# Shaping a helical minibinder against an AMMECR1 domain protein

The binder covered a surface built from helices and loops on an AMMECR1 domain protein from Herpetosiphon. Its first helix lay along a proline-containing loop of the target, while its second crossed a largely nonpolar patch and ran toward a polar edge.

Target sequence: MPKQAALIVQDPLVVLARQAVNRFIRQGELLPVTEPLPSDQRRSQGVYVSLIKAGQLRGCVGSVQPQQASLAKEVIYMAVAAAVHDPRFRPVQLDELDQLSYIVDLVENLALLKNKAAHDPVAEGLRVQRGRNQGVVLPNTTGITTFEQQRQLAYQRAGLELTISATLERFQVRRIIELSGNYQETISL

Starting binder, 65 residues: MEELLERFKEMFEELLERFGGKSEKVLENILKVFKVVMKQYLEDDGWSDEQIEEFIKEIKKLAKQ

Structure prediction before any mutation:
């Protein structure tokens, strides 16, 4: 009994991230904003884009608050930034493009932190804010398993001494992972 | 710290070299994307918005040379 190979259908946002990085690395151009998303997409939304190579982080840039007028533009800019402006890594090279995979994290449900005892840093991120100082820690950050660990890192990123009072906000991400070119559903024979 | 600034300059110079001889539009695109991340990384070192903008001006000067 032959079974059809599963169609690999990528989410439009990871397709957009890949197209943006490829266009920029090949030509130095920003992909034009076309509204590729359904009308139910928000006009603007914070996102993080991660590039993965050989199972390891190759670049990651994002923001909890949107910096662009549309989700499409936010993804384009953050994807290119993750590719060429993450100081932990050399800018992505042309010969790496076919070795990359993409993760788009959509920031959702940003709200004041009401119950610190119930906060789970694996499930939710944290933003610390005081005036211009801001620090963000994404959910499920390596080595961060308690609220106090997450708070300390967020304060450090905000440039705040731990004793300073600041606004604490929690958020969730909806993670969109590009399916691998070799990923296939099991074909039953 | 000067290490982070130097790292960004090296990355920017690499991009400029890669796209050398391209239009001023390519330079604008590089800078548009660069501005997106600069506040994020430089604020960990305690930089103000004014210091970040001054750094961007320095990068632009290097690009024009």
């Amino acid at each position: 009994m032959p079974k059809q190979a599963a169609l690999i259908v990528q989410d439009p946002l990871v397709v957009l991230a890949r197209q943006a990085v490829n266009r920029f690395i090949r030509q130095g151009e920003l992909l034009p904003v076309t509204e590729p998303l359904p009308s139910d997409q928000r006009r603007s939304q914070g996102v993080y884009v991660s590039l993965i190579k050989a199972g390891q982080l190759r670049g990651c840039v994002g923001s909890v608050q949107p910096q662009q007028a549309s989700l499409a533009k936010e993804v384009i800019y953050m994807a290119v930034a993750a590719a060429v402006h993450d100081p932990r890594f050399r800018p992505v090279q042309l010969d790496e493009l076919d070795q990359l995979s993409y993760i788009v994290d959509l920031v959702e449900n940003l709200a004041l932190l009401k119950n610190k005892a119930a906060h789970d840093p694996v499930a939710e991120g944290l933003r610390v804010q005081r005036g211009r100082n801001q620090g963000v820690v994404l959910p499920n950050t390596t080595g961060i398993t308690t609220f106090e660990q997450q708070r300390q890192l967020a304060y450090q990123r905000a440039g705040l001494e731990l004793t300073i009072s600041a606004t604490l906000e929690r958020f969730q991400v909806r993670r969109i992972i590009e399916l691998s070119g070799n990923y296939q559903e099991t074909i039953s024979l | 710290m000067e290490e982070l600034l130097e790292r960004f300059k090296e990355m920017f110079e690499e991009l400029l070299e890669r796209f050398g001889g391209k239009s001023e539009k390519v330079l604008e695109n590089i800078l548009k994307v660069f501005k997106v991340v600069m506040k994020q990384y430089l604020e960990d070192d305690g930089w103000s918005d004014e210091q970040i903008e001054e750094f961007i001006k320095e990068i632009k000067k290097l690009a024009k040379q």

All structures and outcomes here were computed, and none was measured. Each step made one or more substitutions in the template, the best design up to that point.

## Around the target's Phe24 and Leu30

Step 1 changed asparagine 29 to leucine, isoleucine 30 to proline and aspartate 44 to histidine. Asn29 had hydrogen-bonded to the target's Gly28 backbone, Ile30 had touched its Phe24 and His85, and Asp44 had no lasting partner. This binder was predicted to be a far weaker hit than the template. No reliable placement emerged, so the cause remained open.

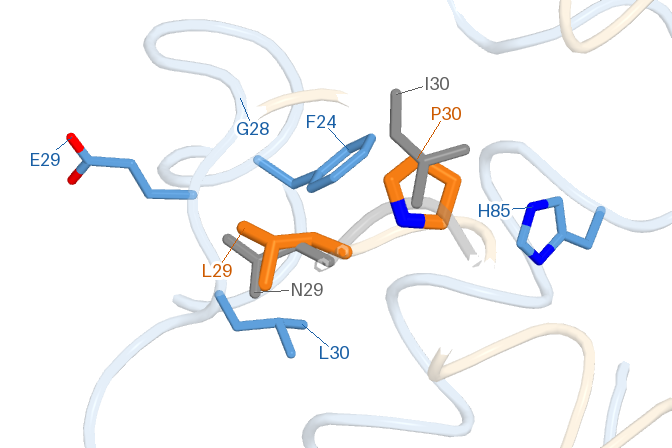
Asparagine 29 to leucine and isoleucine 30 to proline near target Phe24, Gly28, Leu30 and His85, with old side chains gray, new ones orange and target residues blue. Only one of the repeated predictions is pictured each time, with dashes for its possible hydrogen bonds; only those that persist from model to model count as bonds in the text.

Step 2 changed phenylalanine 19 to valine, valine 36 to lysine and tyrosine 41 to leucine. On the target, Phe19 had covered Phe24, Ile25, Gln27 and Gly28, Val36 had met Tyr77 and Met78, and Tyr41 had touched Pro87. The trio was expected to weaken binding greatly. Lys36 reached the target's Gln68, but Val19 lost its hold and Leu41 only grazed Gly62. Removing two aromatic rings may have cost too much packing.

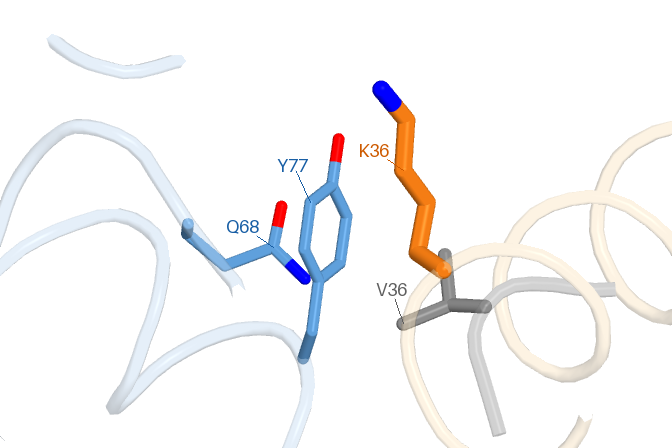
Valine 36 to lysine near target Gln68 and Tyr77, with the old binder overlaid on the new pose.

Step 3 changed only phenylalanine 19 to leucine, at the same patch. Adding this substitution made no clear difference to predicted binding, and the template stayed. Leu19 still reached the target's Phe24 and Gly28, apparently enough in this setting.

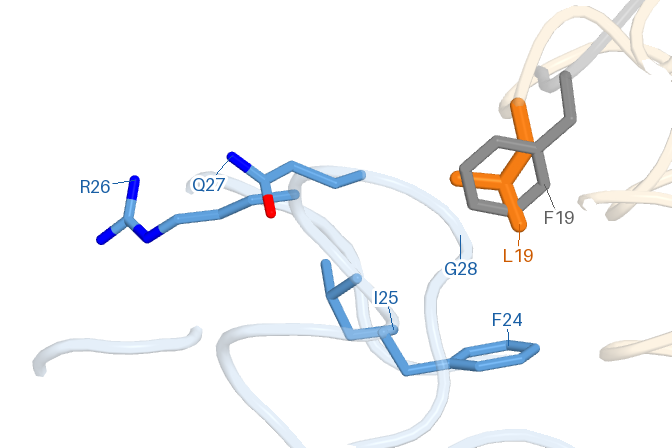
Phenylalanine 19 to leucine beside target Phe24 through Gly28.

## The second helix and the target's His85

Step 4 changed valine 33 to proline and phenylalanine 34 to methionine. Val33 had rested on the target's Leu30, Val80, Ala81 and His85, and Phe34 on His85. This variant was a stronger predicted binder and became the template. Pro33 kept Leu30, Val80 and Ala81, Met34 packed against His85, and the binder's Lys32 gained the target's Tyr77. A compact ring beside a flexible side chain may have fitted better, though neither was tested alone.

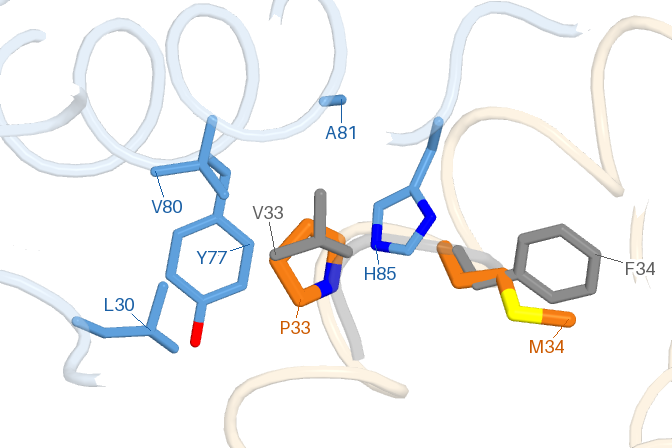
Valine 33 to proline and phenylalanine 34 to methionine near target Leu30, Val80, Ala81 and His85.

Step 5 changed valine 37 to alanine, where valine had touched the target's Val61, Ala81 and His85. The binder was a stronger predicted hit, and Ala37 was carried forward. It gave up Ala81, but the binder's Val36, Lys39 and Tyr41 gained contacts with the target's Tyr77, Gln67 and Cys60 backbone, respectively. The smaller side chain probably let the helix settle closer.

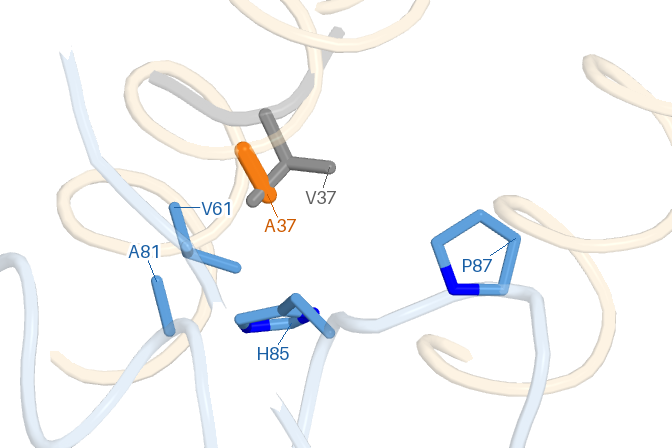
Valine 37 to alanine near target Val61, Ala81 and His85.

Step 6 changed leucine 4 to tyrosine, asparagine 29 to phenylalanine and aspartate 44 to methionine. Leu4 had touched the target's Pro87, while Asn29 and Asp44 had hydrogen-bonded with its Gly28 and Asn133. The combination was expected to weaken binding sharply. Phe29 spread toward the target's Phe24, Tyr77 and Val80, but both hydrogen bonds vanished and Tyr4 found no stable partner. The binder shifted, perhaps to accommodate the ring at 29.

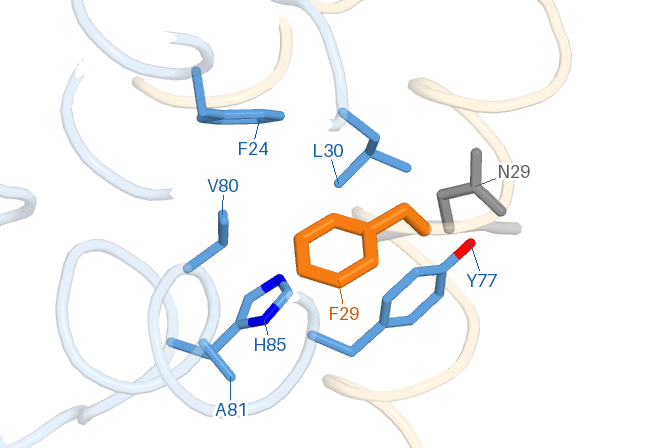
Asparagine 29 to phenylalanine near target Phe24, Leu30, Tyr77 and Val80, with the old binder overlaid on the new pose.

Step 7 changed isoleucine 30 to tyrosine, where the binder's backbone had hydrogen-bonded to the target's His85. Adding tyrosine made predicted binding weaker. Tyr30 kept that bond and reached the target's Phe24, but the binder's Leu15 lost the target's Pro91, suggesting that the extra bulk disturbed neighboring packing.

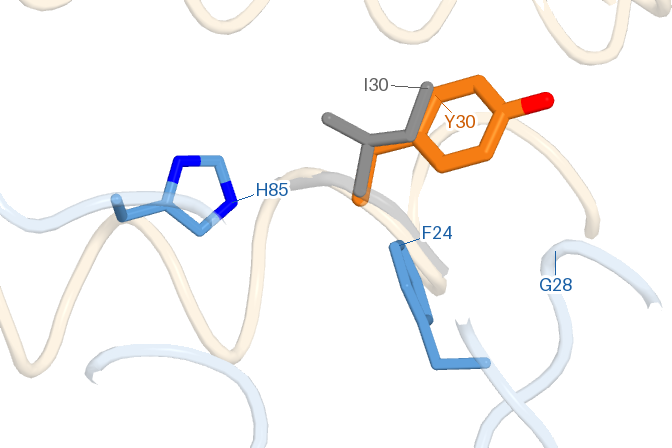
Isoleucine 30 to tyrosine near target Phe24 and His85.

## Along the target's Pro87 loop

Step 8 changed tyrosine 41 to phenylalanine. Tyr41 had hydrogen-bonded to the target's Asp86, Arg88 and Cys60 backbone, and leaned on Pro87. The variant was modelled as about equally effective, and tyrosine stayed. Phe41 packed against Asp86, Pro87 and Arg88 without those bonds, so the ring seemed to matter more than the hydroxyl.

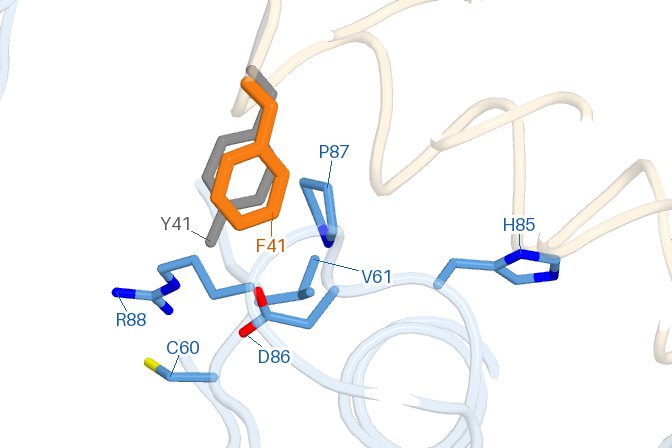
Tyrosine 41 to phenylalanine near target Cys60, Asp86, Pro87 and Arg88.

Step 9 changed alanine 37 to proline, against the target's Val61 and His85, and tyrosine 41 to histidine, against the same loop. This binder was a weaker predicted hit. Pro37 added the target's Ala81, while His41 retained only Pro87. Either crowding at 37 or the smaller, more polar ring at 41 could have been responsible.

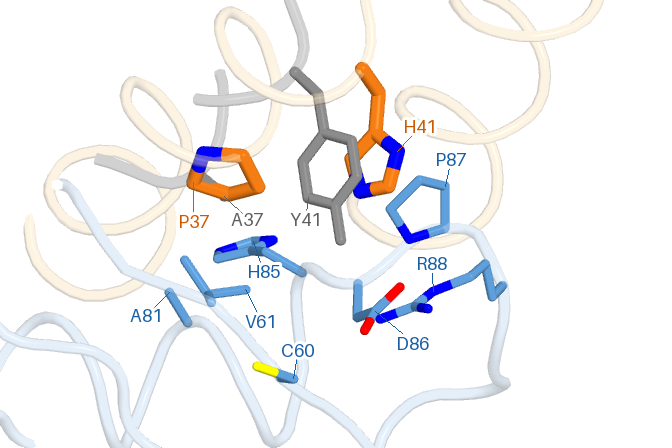
Alanine 37 to proline and tyrosine 41 to histidine near target Val61, Ala81, His85 and Pro87.

Step 10 changed valine 26 to isoleucine and aspartate 45 to tyrosine. Val26 had no regular partner, and Asp45 only brushed the target's Asn133. The pair was expected to leave binding about as it was, and was not kept. Neither new residue engaged the target, which probably explained the indifference.

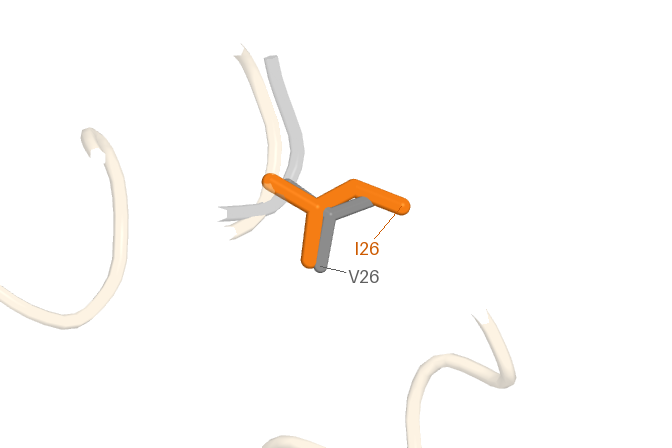
Valine 26 to isoleucine, with no target residue close enough to draw.

Step 11 changed methionine 11 to isoleucine. Met11 had stretched across the target's His85, Asp86, Pro87 and Pro91. Adding isoleucine left predicted binding essentially unchanged, and methionine remained. Ile11 held only His85 and Pro91, which apparently sufficed.

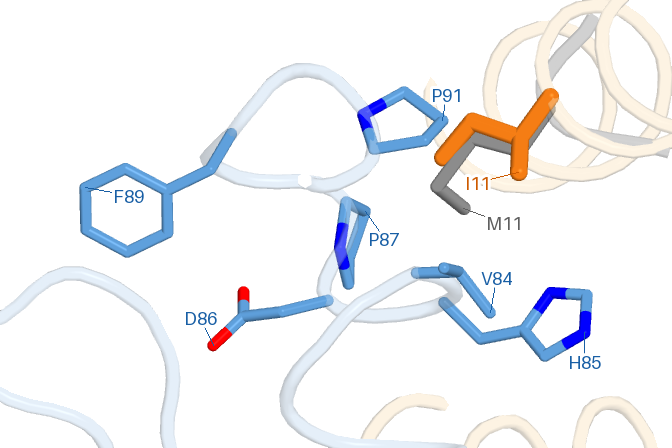
Methionine 11 to isoleucine near target His85, Asp86, Pro87 and Pro91.

Step 12 changed leucine 4 to valine and glutamate 43 to aspartate. Leu4 had touched the target's Pro87, and Glu43 had hydrogen-bonded to its Gln134. This variant was a similarly effective predicted binder and was set aside. Val4 fell out of contact and Asp43 merely packed against Gln134, suggesting that neither original interaction was essential.

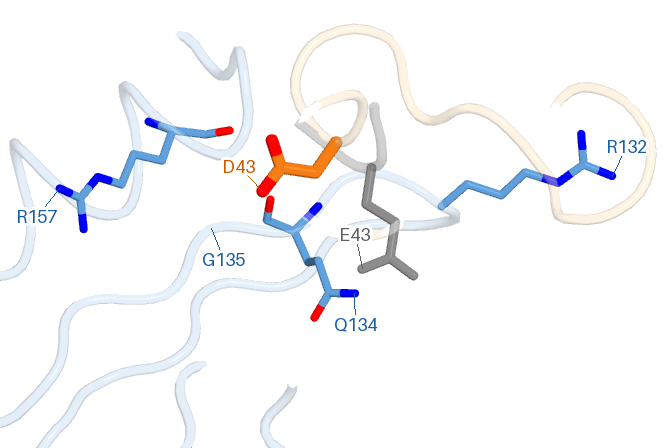
Glutamate 43 to aspartate near target Gln134.

## From the nonpolar patch to the polar edge

Step 13 changed asparagine 29 to phenylalanine, proline 33 to aspartate and serine 48 to proline. On the target, Asn29 had bonded to Gly28, Pro33 had sat on Leu30, Val80 and Ala81, and Ser48 had touched Arg132. The binder was a much weaker predicted hit. Pro48 kept its contact, but Phe29 again traded a hydrogen bond for packing. Asp33 bonded to the target's Ala81 backbone and His85, yet placing a charge in this nonpolar patch was plausibly costly.

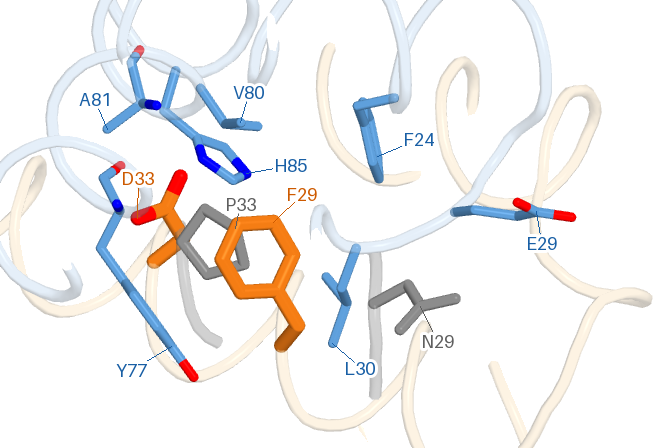
Proline 33 to aspartate and asparagine 29 to phenylalanine near target Phe24, Leu30, Val80, Ala81 and His85.

Step 14 changed valine 36 to proline, glutamate 43 to alanine and aspartate 44 to glutamine. On the target, Val36 had met Tyr77 and Met78, Glu43 had bonded to Gln134, and Asp44 had touched Asn133 and Arg157. The set was expected to improve binding and became the template. Pro36 kept Met78, Gln44 kept the backbone bond to Asn133, and Ala43 paired backbone to backbone with Gln134. The binder's Gln40 also bonded to the target's Cys60 backbone. Closer backbone pairing may have helped, but no substitution could be credited alone.

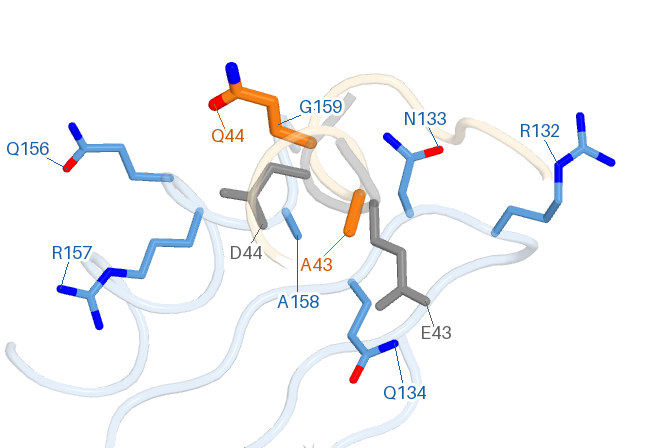
Glutamate 43 to alanine and aspartate 44 to glutamine near target Asn133, Gln134 and Arg157.

Step 15 changed alanine 37 to valine, glycine 46 to glutamate and tryptophan 47 to tyrosine. Ala37 had met the target's Val61 and His85, while the other two skimmed the area of its Arg132. Adding these made predicted binding weaker. Val37 kept the same partners, Glu46 had none, and Tyr47 made a backbone bond to Arg132. The binder's Pro36, Gln40 and Tyr41 each lost an interaction, consistent with valine propping the helix away, as step 5 had suggested.

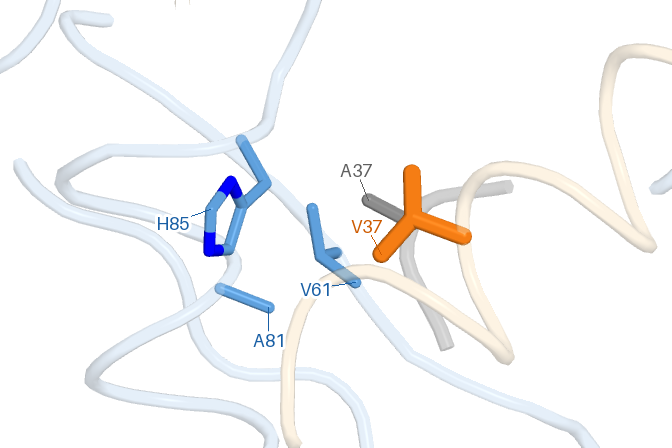
Alanine 37 to valine near target Val61, Ala81 and His85.

Step 16 changed glutamate 28 to aspartate, proline 33 to isoleucine and glutamine 44 to serine. Glu28 had no steady partner, Pro33 had occupied the nonpolar patch, and Gln44 had bonded to the target's Asn133. This variant was a weaker predicted binder. Asp28 stayed clear, Ser44 kept the bond, and Ile33 additionally reached the target's Phe24 and Tyr77. The contacts did not explain the decline.

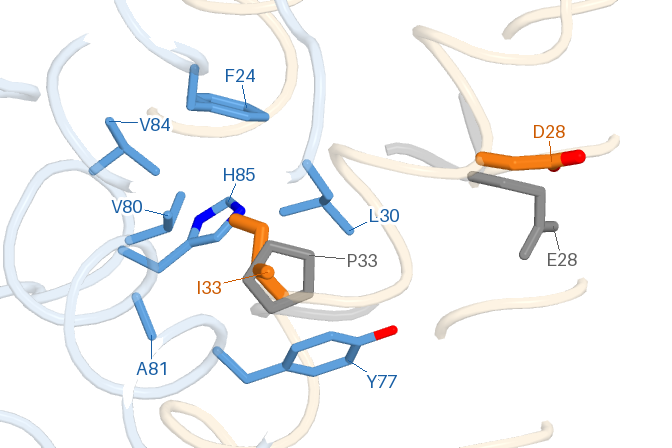
Proline 33 to isoleucine and glutamate 28 to aspartate, with target Phe24, Leu30, Tyr77, Val80 and His85.

Step 17 again changed phenylalanine 19 to leucine, where the ring still covered the target's Phe24, Ile25, Gln27 and Gly28. This binder was predicted to be a far weaker hit, and it had no dependable pose. Since step 3 had tolerated the same substitution, the remodelled binder may have relied more heavily on the ring.

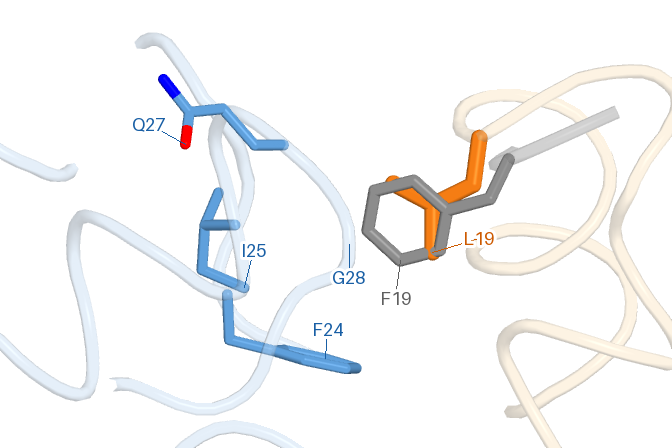
Phenylalanine 19 to leucine beside target Phe24, Ile25, Gln27 and Gly28.

## What this surface asks of a binder

The best design came from step 14 and carried Pro33, Met34, Pro36, Ala37, Ala43 and Gln44. Its predicted binding was far better than the starting binder's, with a confidently modelled interface.

Final sequence: MEELLERFKEMFEELLERFGGKSEKVLENILKPMKPAMKQYLAQDGWSDEQIEEFIKEIKKLAKQ

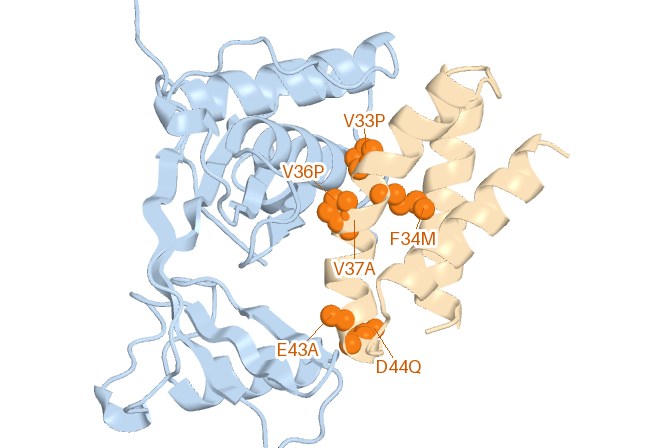
The final complex, with the target pale blue, the binder pale orange and side chains that differ from the start as orange spheres.

On the first helix, the predictions favored Phe19 over the target's Phe24 patch and accepted either methionine or isoleucine at 11. The binder's Arg7 and Arg18 bonded to the target's loop backbone, and its Glu14 formed a salt bridge with the target's Arg90, though none was varied.

On the second helix, the predictions favored compact, nonpolar side chains, most clearly alanine at 37, with prolines at 33 and 36 and methionine at 34 supported only in combinations. Position 41 suited tyrosine or phenylalanine. Asn29, Gln40, Ala43 and Gln44 supplied hydrogen bonds to the target.

The predictions argued against tyrosine at 30, valine at 37 and shrinking Phe19 in the final design. Less certainly, they disfavored replacing Asn29 with a hydrophobic residue or putting a charge at 33. A side chain that touched more of the target often belonged to a weaker predicted binder, so the fit of the whole helix seemed to matter more.